Side-chain swaps in a 70-residue minibinder

The target was a DNA primase/polymerase bifunctional N-terminal domain-containing protein from Antrihabitans.

Target sequence: MGTVTHLPNVGAILAQEYASRGWTVESTAIGLELVASATVCGVELPAGTASRIQQFLRVHMLAGPVLEVPGTGRHVFLASTAKSGSNAVVALRSLGAIVHTAGARIPLPPTYLLTGPVRWAPGSVATHLPPLVAVSAALRTHTPVRRPLVAAS

Starting binder: ESKFERFLRFMRRLVRKNGFRVGLFGELDEDEFEEFAEYFFKNPSSARQYIRRFGFDLDEEDEEFLRRLR

This is the structural model for those sequences.
Amino acid sequence: MGTVTHLPNVGAILAQEYASRGWTVESTAIGLELVASATVCGVELPAGTASRIQQFLRVHMLAGPVLEVPGTGRHVFLASTAKSGSNAVVALRSLGAIVHTAGARIPLPPTYLLTGPVRWAPGSVATHLPPLVAVSAALRTHTPVRRPLVAAS
Amino acid sequence: ESKFERFLRFMRRLVRKNGFRVGLFGELDEDEFEEFAEYFFKNPSSARQYIRRFGFDLDEEDEEFLRRLR
Repeated sequence: MGTVTHLPNVGAILAQEYASRGWTVESTAIGLELVASATVCGVELPAGTASRIQQFLRVHMLAGPVLEVPGTGRHVFLASTAKSGSNAVVALRSLGAIVHTAGARIPLPPTYLLTGPVRWAPGSVATHLPPLVAVSAALRTHTPVRRPLVAAS
Repeated sequence: ESKFERFLRFMRRLVRKNGFRVGLFGELDEDEFEEFAEYFFKNPSSARQYIRRFGFDLDEEDEEFLRRLR
């Protein structure tokens, strides 16, 4: 029985590329996942809201990576944070966002879900992550009903 | 006063001088402002690009401070 030759594939190439960006990435049976950390988190929002926030961040020169998760109608903004207890996390959650913090797993391309491939959204920019507070401010600006921020403790 | 505290004071002065319409700083509450300032303190080239793009009124002291920000 001959040894199976290990061939480079898209998954291995992408995993190395993501790692070069400082992201913690793990293989799964269906692709790759980002492991959120103290410095990298994700903000999950409905696609319509996500589109407006992408444009807001672009205007402020803070555009970054945005994932489309097929079948959910939701997008995930990747963002930089220095602390897991940041007020931006509290603010985003109070405005209805799902915030993926340390230990959370976020599917990355080339993950292929039952509903289709995970993709980078149109207009997504991969150069570096915006600060989480920028995403928080963008959501607050584009949310029709303002809610008081909950103090972090 | 630490370098970060000096930078934070600089950023507050710029926002006060230029109002809410210059960039994202006008949209931040106090805690968000400090977190955003920390981001720029750790990414000084991004800070310089952002401040210059949005037309902050910079006096000579402000320009020197920005030049020293690595």

All structures and binding changes described here were predicted by computation rather than measured.

Trial 1. E35Y and E38M replaced two glutamates in the binder's second helix. Their contacts were unknown, since the starting design, which served as the parent, could not be placed reliably on the target. Under these swaps, predicted binding was worse. The variant's position was also uncertain, so no contact explained the result.

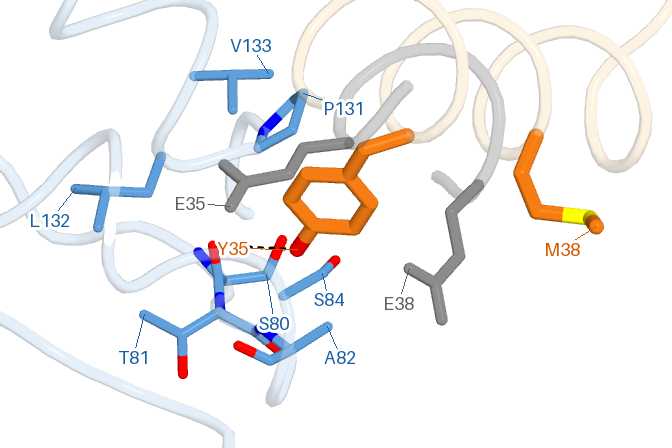
E35Y and E38M with target Ser80, Ala82, Pro131 and Val133; old side chains are gray, new ones orange and target residues blue. Each close-up shows one of several predicted models, with close polar atoms joined by dashes; the text counts only contacts that most of the models share.

Trial 2. F36K put a charge in place of an aromatic ring in helix 2, and R53V removed a charge from helix 3. Neither old residue had known partners. The model suggested that the pair left affinity lower than before, and the binding site stayed undefined.

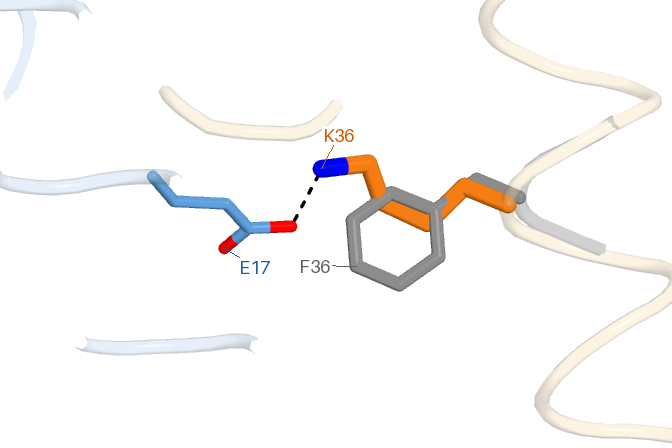
F36K with target Glu17, the old binder overlaid on the new pose.

Trial 3. L24A and L28M altered two binder loop leucines of unknown contacts, shortening one and making the other more flexible. Per the model, they probably impaired recognition of the target. No dependable interface emerged to show why.

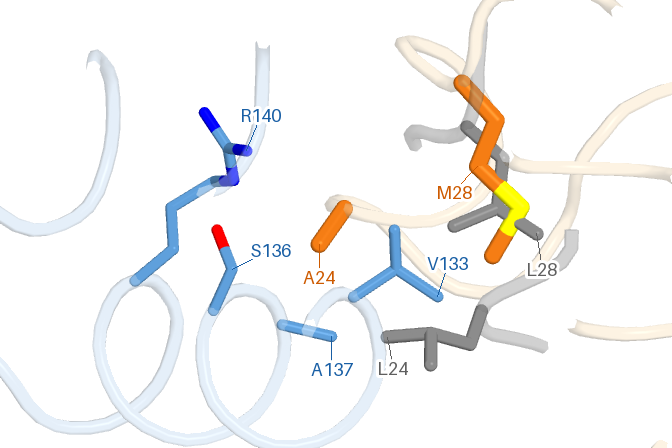
L24A and L28M with target Val133, Ser136, Ala137 and Arg140, the old binder overlaid on the new pose.

Trial 4. G23T added a branched side chain to the same loop, and E35W a large ring to helix 2, both at sites without assigned partners. Relative to the parent, they weakened the predicted association. Docking remained ambiguous.

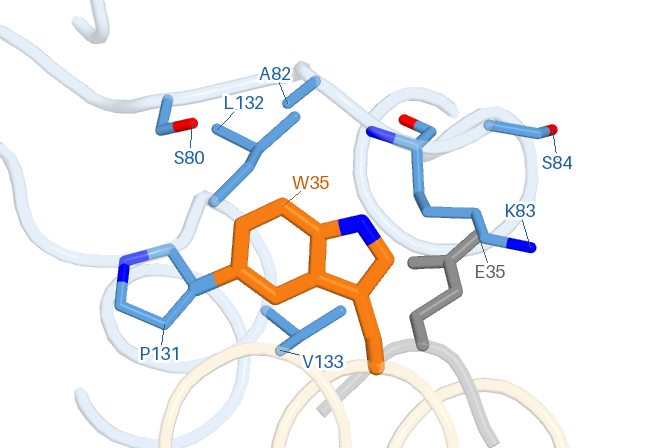
E35W with target Ala82, Lys83, Pro131 and Val133.

Trial 5. L28H made a binder loop residue more polar, and Y50P put proline into helix 3; the old contacts were undetermined. There was reason to expect weaker binding. Proline may have disturbed the helix, but no trustworthy complex supported this inference.

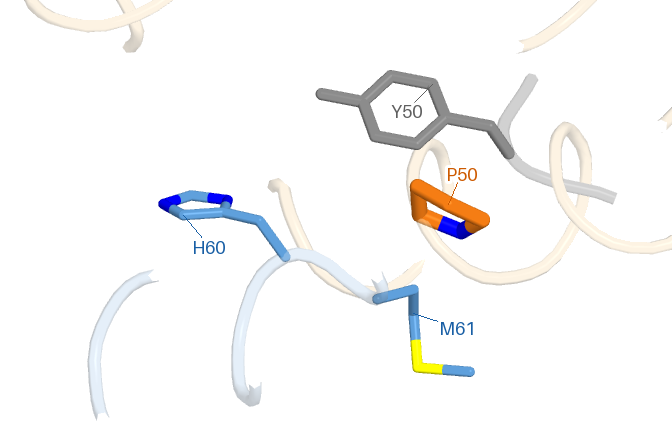
Y50P with target His60 and Met61.

Trial 6. E27R reversed a charge in the binder loop, and F36W enlarged a ring in helix 2, again without known partners. The swaps rendered the binder less potent in the prediction, and its placement was still unresolved.

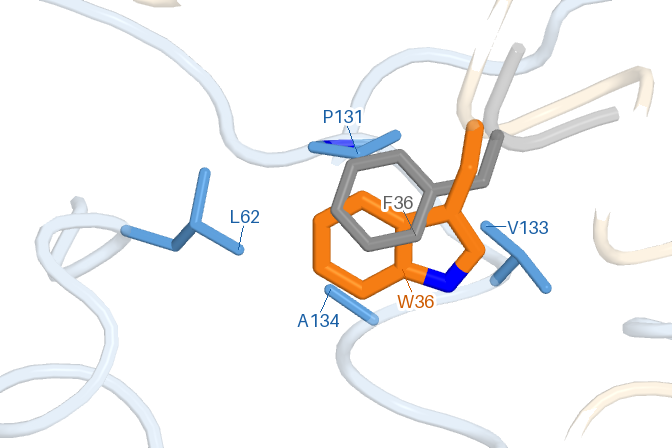
F36W with target Leu62, Pro131, Val133 and Ala134.

Trial 7. E32Y and E35R removed two acids, neither with established contacts, from helix 2. Under these swaps, computed binding was worse. No credible pose was available to explain this, and the starting design remained the parent.

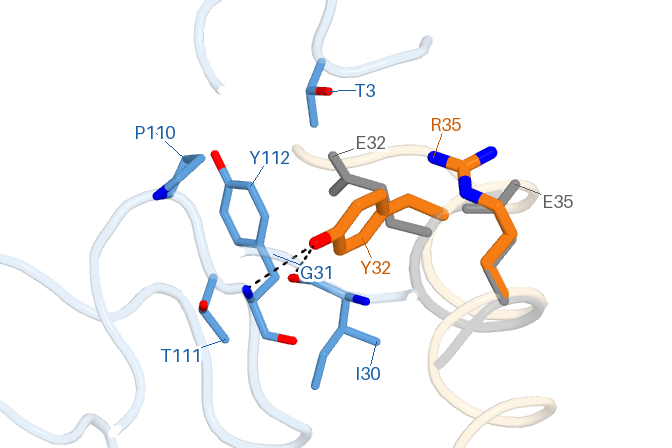
E32Y and E35R with target Ile30, Pro110, Thr111 and Tyr112, the old binder overlaid on the new pose.

Trial 8. E27K reversed the loop charge, and F54I exchanged a ring in helix 3 for a branched aliphatic group; neither old residue had defined contacts. The model suggested that affinity was far higher than before, and the variant became the parent. An interface could now be read. Binder Lys27 rested against target Phe56 and hydrogen-bonded through backbone to target Arg140, while binder Ile54 lay against target Met61. Both suited nonpolar partners, lysine through its long hydrocarbon stem, but their contributions could not be separated.

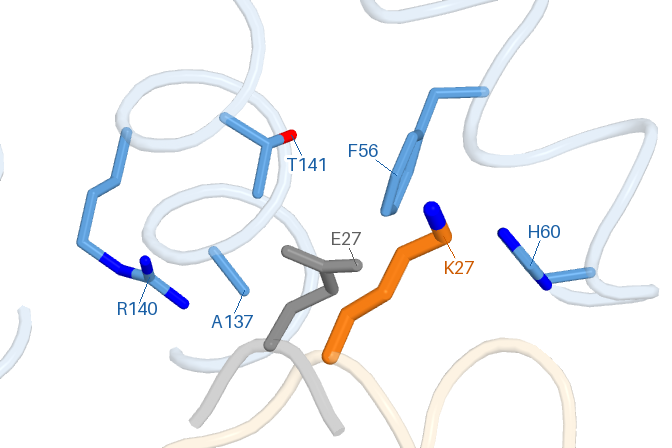
E27K with target Phe56, His60, Ala137, Arg140 and Thr141.

Trial 9. F40Y in helix 2 and N43H in the following loop changed two binder residues with no persistent target contact. Per the model, they probably impaired recognition. Binder Tyr40 met target Leu62 and hydrogen-bonded to the backbone of target His60, and binder His43 leaned on target His128. The binder also shifted, gaining some contacts but losing others, including those of its Lys27 with target Phe56 and its Glu35 with target Ser86. The losses may have outweighed the gains.

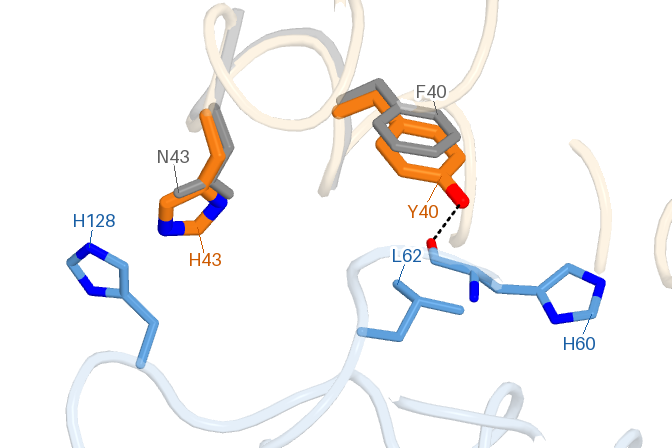
F40Y and N43H with target His60, Leu62 and His128, the old binder overlaid on the new pose.

Trial 10. F36M and Y39E replaced two rings in helix 2. Binder Phe36 had touched target Leu62, Pro131 and Val133, and binder Tyr39 target Ser80 and Pro131. Relative to the parent, the predicted association weakened. Met36 traded target Leu62 for Ala134, while Glu39 kept its partners, added target Thr81 and Ala82, and hydrogen-bonded to the latter's backbone. Bringing a charge against a partly nonpolar surface may have cost more than that bond returned.

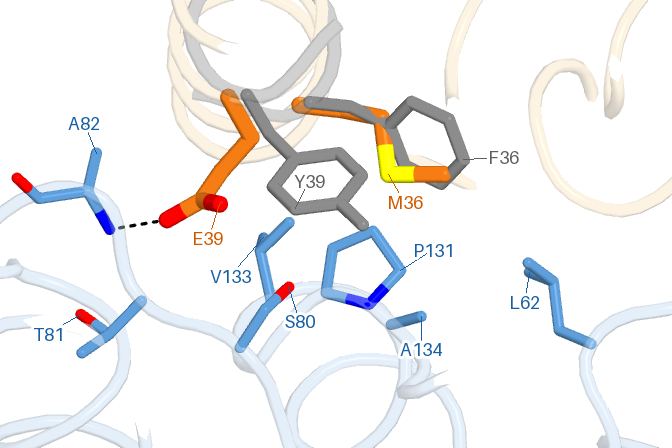
F36M and Y39E with target Leu62, Ser80, Ala82, Pro131 and Val133.

Trial 11. F36V and R53S shortened two binder side chains. Phe36 had covered target Leu62, Pro131 and Val133, and Arg53 had lain along target Met61, hydrogen-bonding to its backbone. There was reason to expect stronger binding, and both swaps were kept. Val36 retained only target Leu62, and Ser53 grazed target Val59 and Met61. The binder shifted and lost further hydrogen bonds, but its Tyr39 left target Ser80 and gained Leu62 and His128, and its Glu35 reached target Lys83. Less bulk may have allowed a better overall fit.

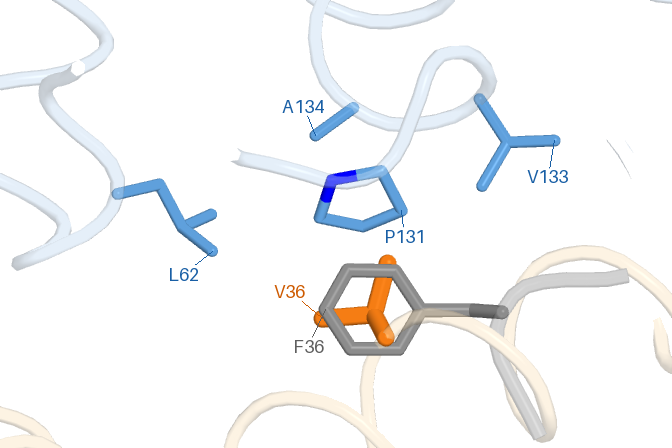
F36V with target Leu62, Pro131, Val133 and Ala134.

Trial 12. Y39V shrank a binder residue that spanned target Leu62, His128, Pro130 and Pro131, and S46F enlarged one in helix 3 that skimmed target Met61. The swaps rendered the binder far less potent in the model. Val39 reached only target Pro131, while Phe46 took up target Leu62 and His128. The binder moved, and its Leu24 lost a backbone hydrogen bond to target His60. The new ring apparently could not replace the tyrosine's broad coverage, though it may itself have forced the move.

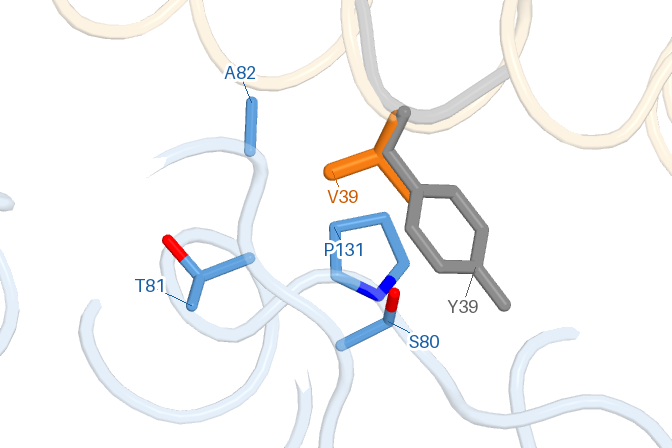
Y39V with target Ser80, Thr81, Ala82 and Pro131, the old binder overlaid on the new pose.

Trial 13. G23E changed a binder glycine that brushed target His60, and E32D shortened an acid that touched target Val133 and formed a salt bridge with target Arg140. Under these swaps, predicted binding was essentially unaffected, and the parent was retained. Asp32 kept target Val133 but lost the bridge, and binder Leu24 lost its backbone hydrogen bond. New packing, including binder Glu23 on target Phe56 and binder Lys27 on target Ala137 and Thr141, may have compensated.

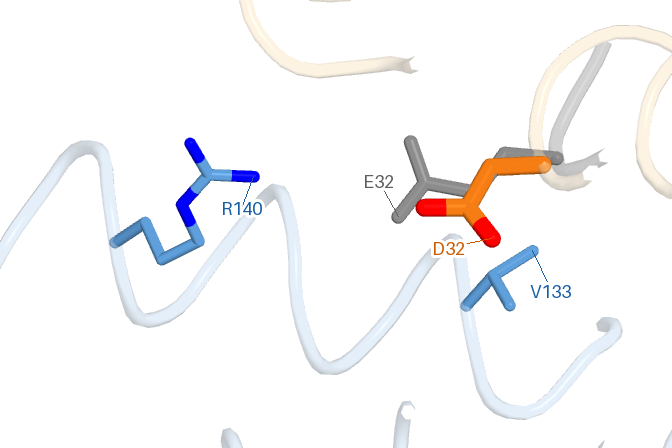
E32D with target Val133 and Arg140.

Trial 14. L28I and N43E altered binder loop residues in light contact with the target, Leu28 at Ala137 and Arg140, and Asn43 at His128. The model suggested that affinity was far lower than before. Ile28 stayed peripheral. Glu43 packed against and hydrogen-bonded to target His128, which binder Tyr39 no longer touched. That exchange, or isoleucine's branching near the loop backbone, may have been costly.

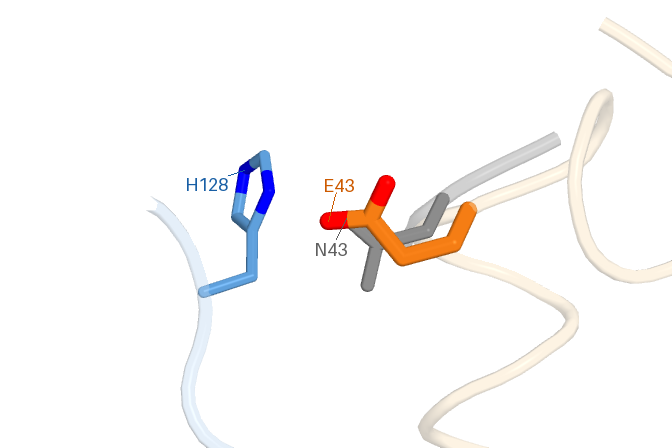
N43E with target His128.

Trial 15. R12K changed a helix 1 residue with no lasting target contact, and N43H replaced the asparagine at the edge of target His128. Per the model, the pair probably enhanced recognition, and both were carried forward. Lys12 likewise found no steady partner, whereas His43 packed against and hydrogen-bonded to target His128 without displacing binder Tyr39. This made His43 the likelier contributor, although it was never tested alone and had accompanied a loss in trial 9, with a different parent and companion swap.

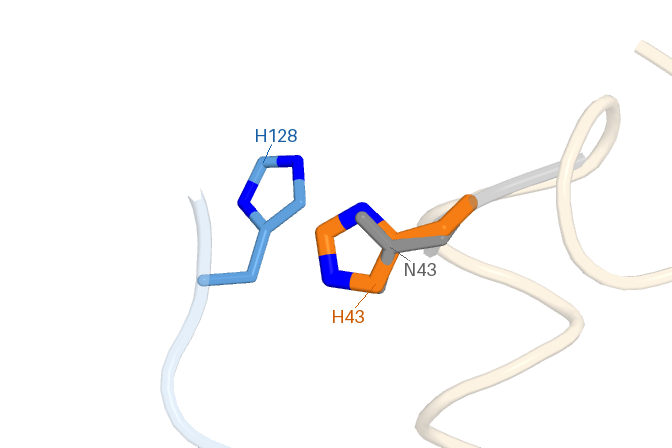
N43H with target His128.

Trial 16. D31E in helix 2 and P44I at the start of helix 3 changed binder residues lacking stable target contacts. Relative to the parent, the predicted association weakened greatly. Glu31 just reached target Asn87 and Ile44 gained no partner, while binder His43 lost its hydrogen bond to target His128. Proline's rigidity may have helped hold the neighboring histidine in place.

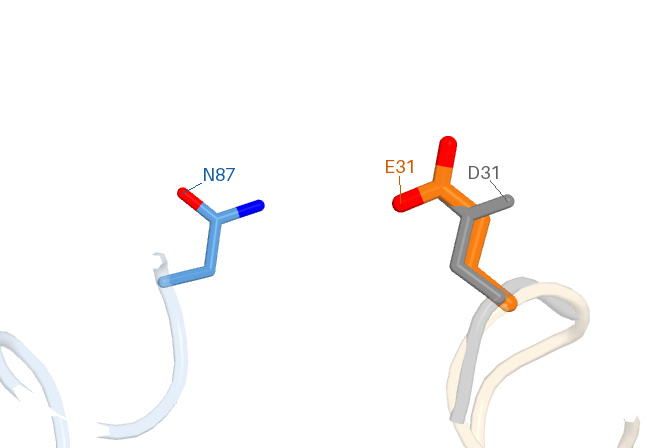
D31E with target Asn87.

The best design was that of trial 15, carrying R12K, E27K, F36V, N43H, R53S and F54I. It had a well-defined modelled interface and was predicted to bind far better than the start.

Final binder: ESKFERFLRFMKRLVRKNGFRVGLFGKLDEDEFEEVAEYFFKHPSSARQYIRSIGFDLDEEDEEFLRRLR

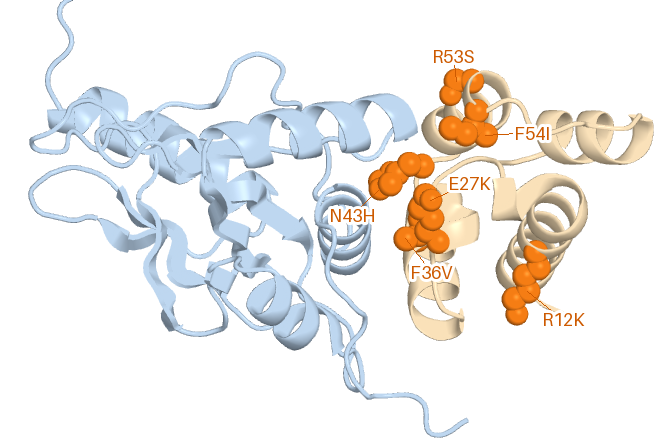
The final complex, with the target pale blue, the binder pale orange and side chains that differ from the start as orange spheres.

The predictions favored nonpolar and aromatic packing around target His60, Met61 and Leu62. Binder Leu24, Val36, Tyr39 and Phe40 converged on target Leu62, with Leu24 also covering target Phe56 and His60. Binder Gln49 and Tyr50 lay against target Met61, and the broad ring of Tyr39 extended to target His128, Pro130 and Pro131.

Polar contacts completed the site. Binder His43 paired with target His128, and binder Leu24 and Lys27 made backbone hydrogen bonds to target His60 and Arg140, respectively. Binder Glu32 and Glu35 rested on target Val133 and reached target Arg140 and Lys83, respectively, although the Glu32 salt bridge appeared replaceable.

Because swaps came in pairs, single-position preferences remained inferences. On the binder, the predictions favored compact side chains at 36 and 53, an aromatic ring at 39, a histidine at 43 and proline at 44. They disfavored variants with a small or acidic residue at 39, an acid at 43, or new contacts gained at the expense of established ones.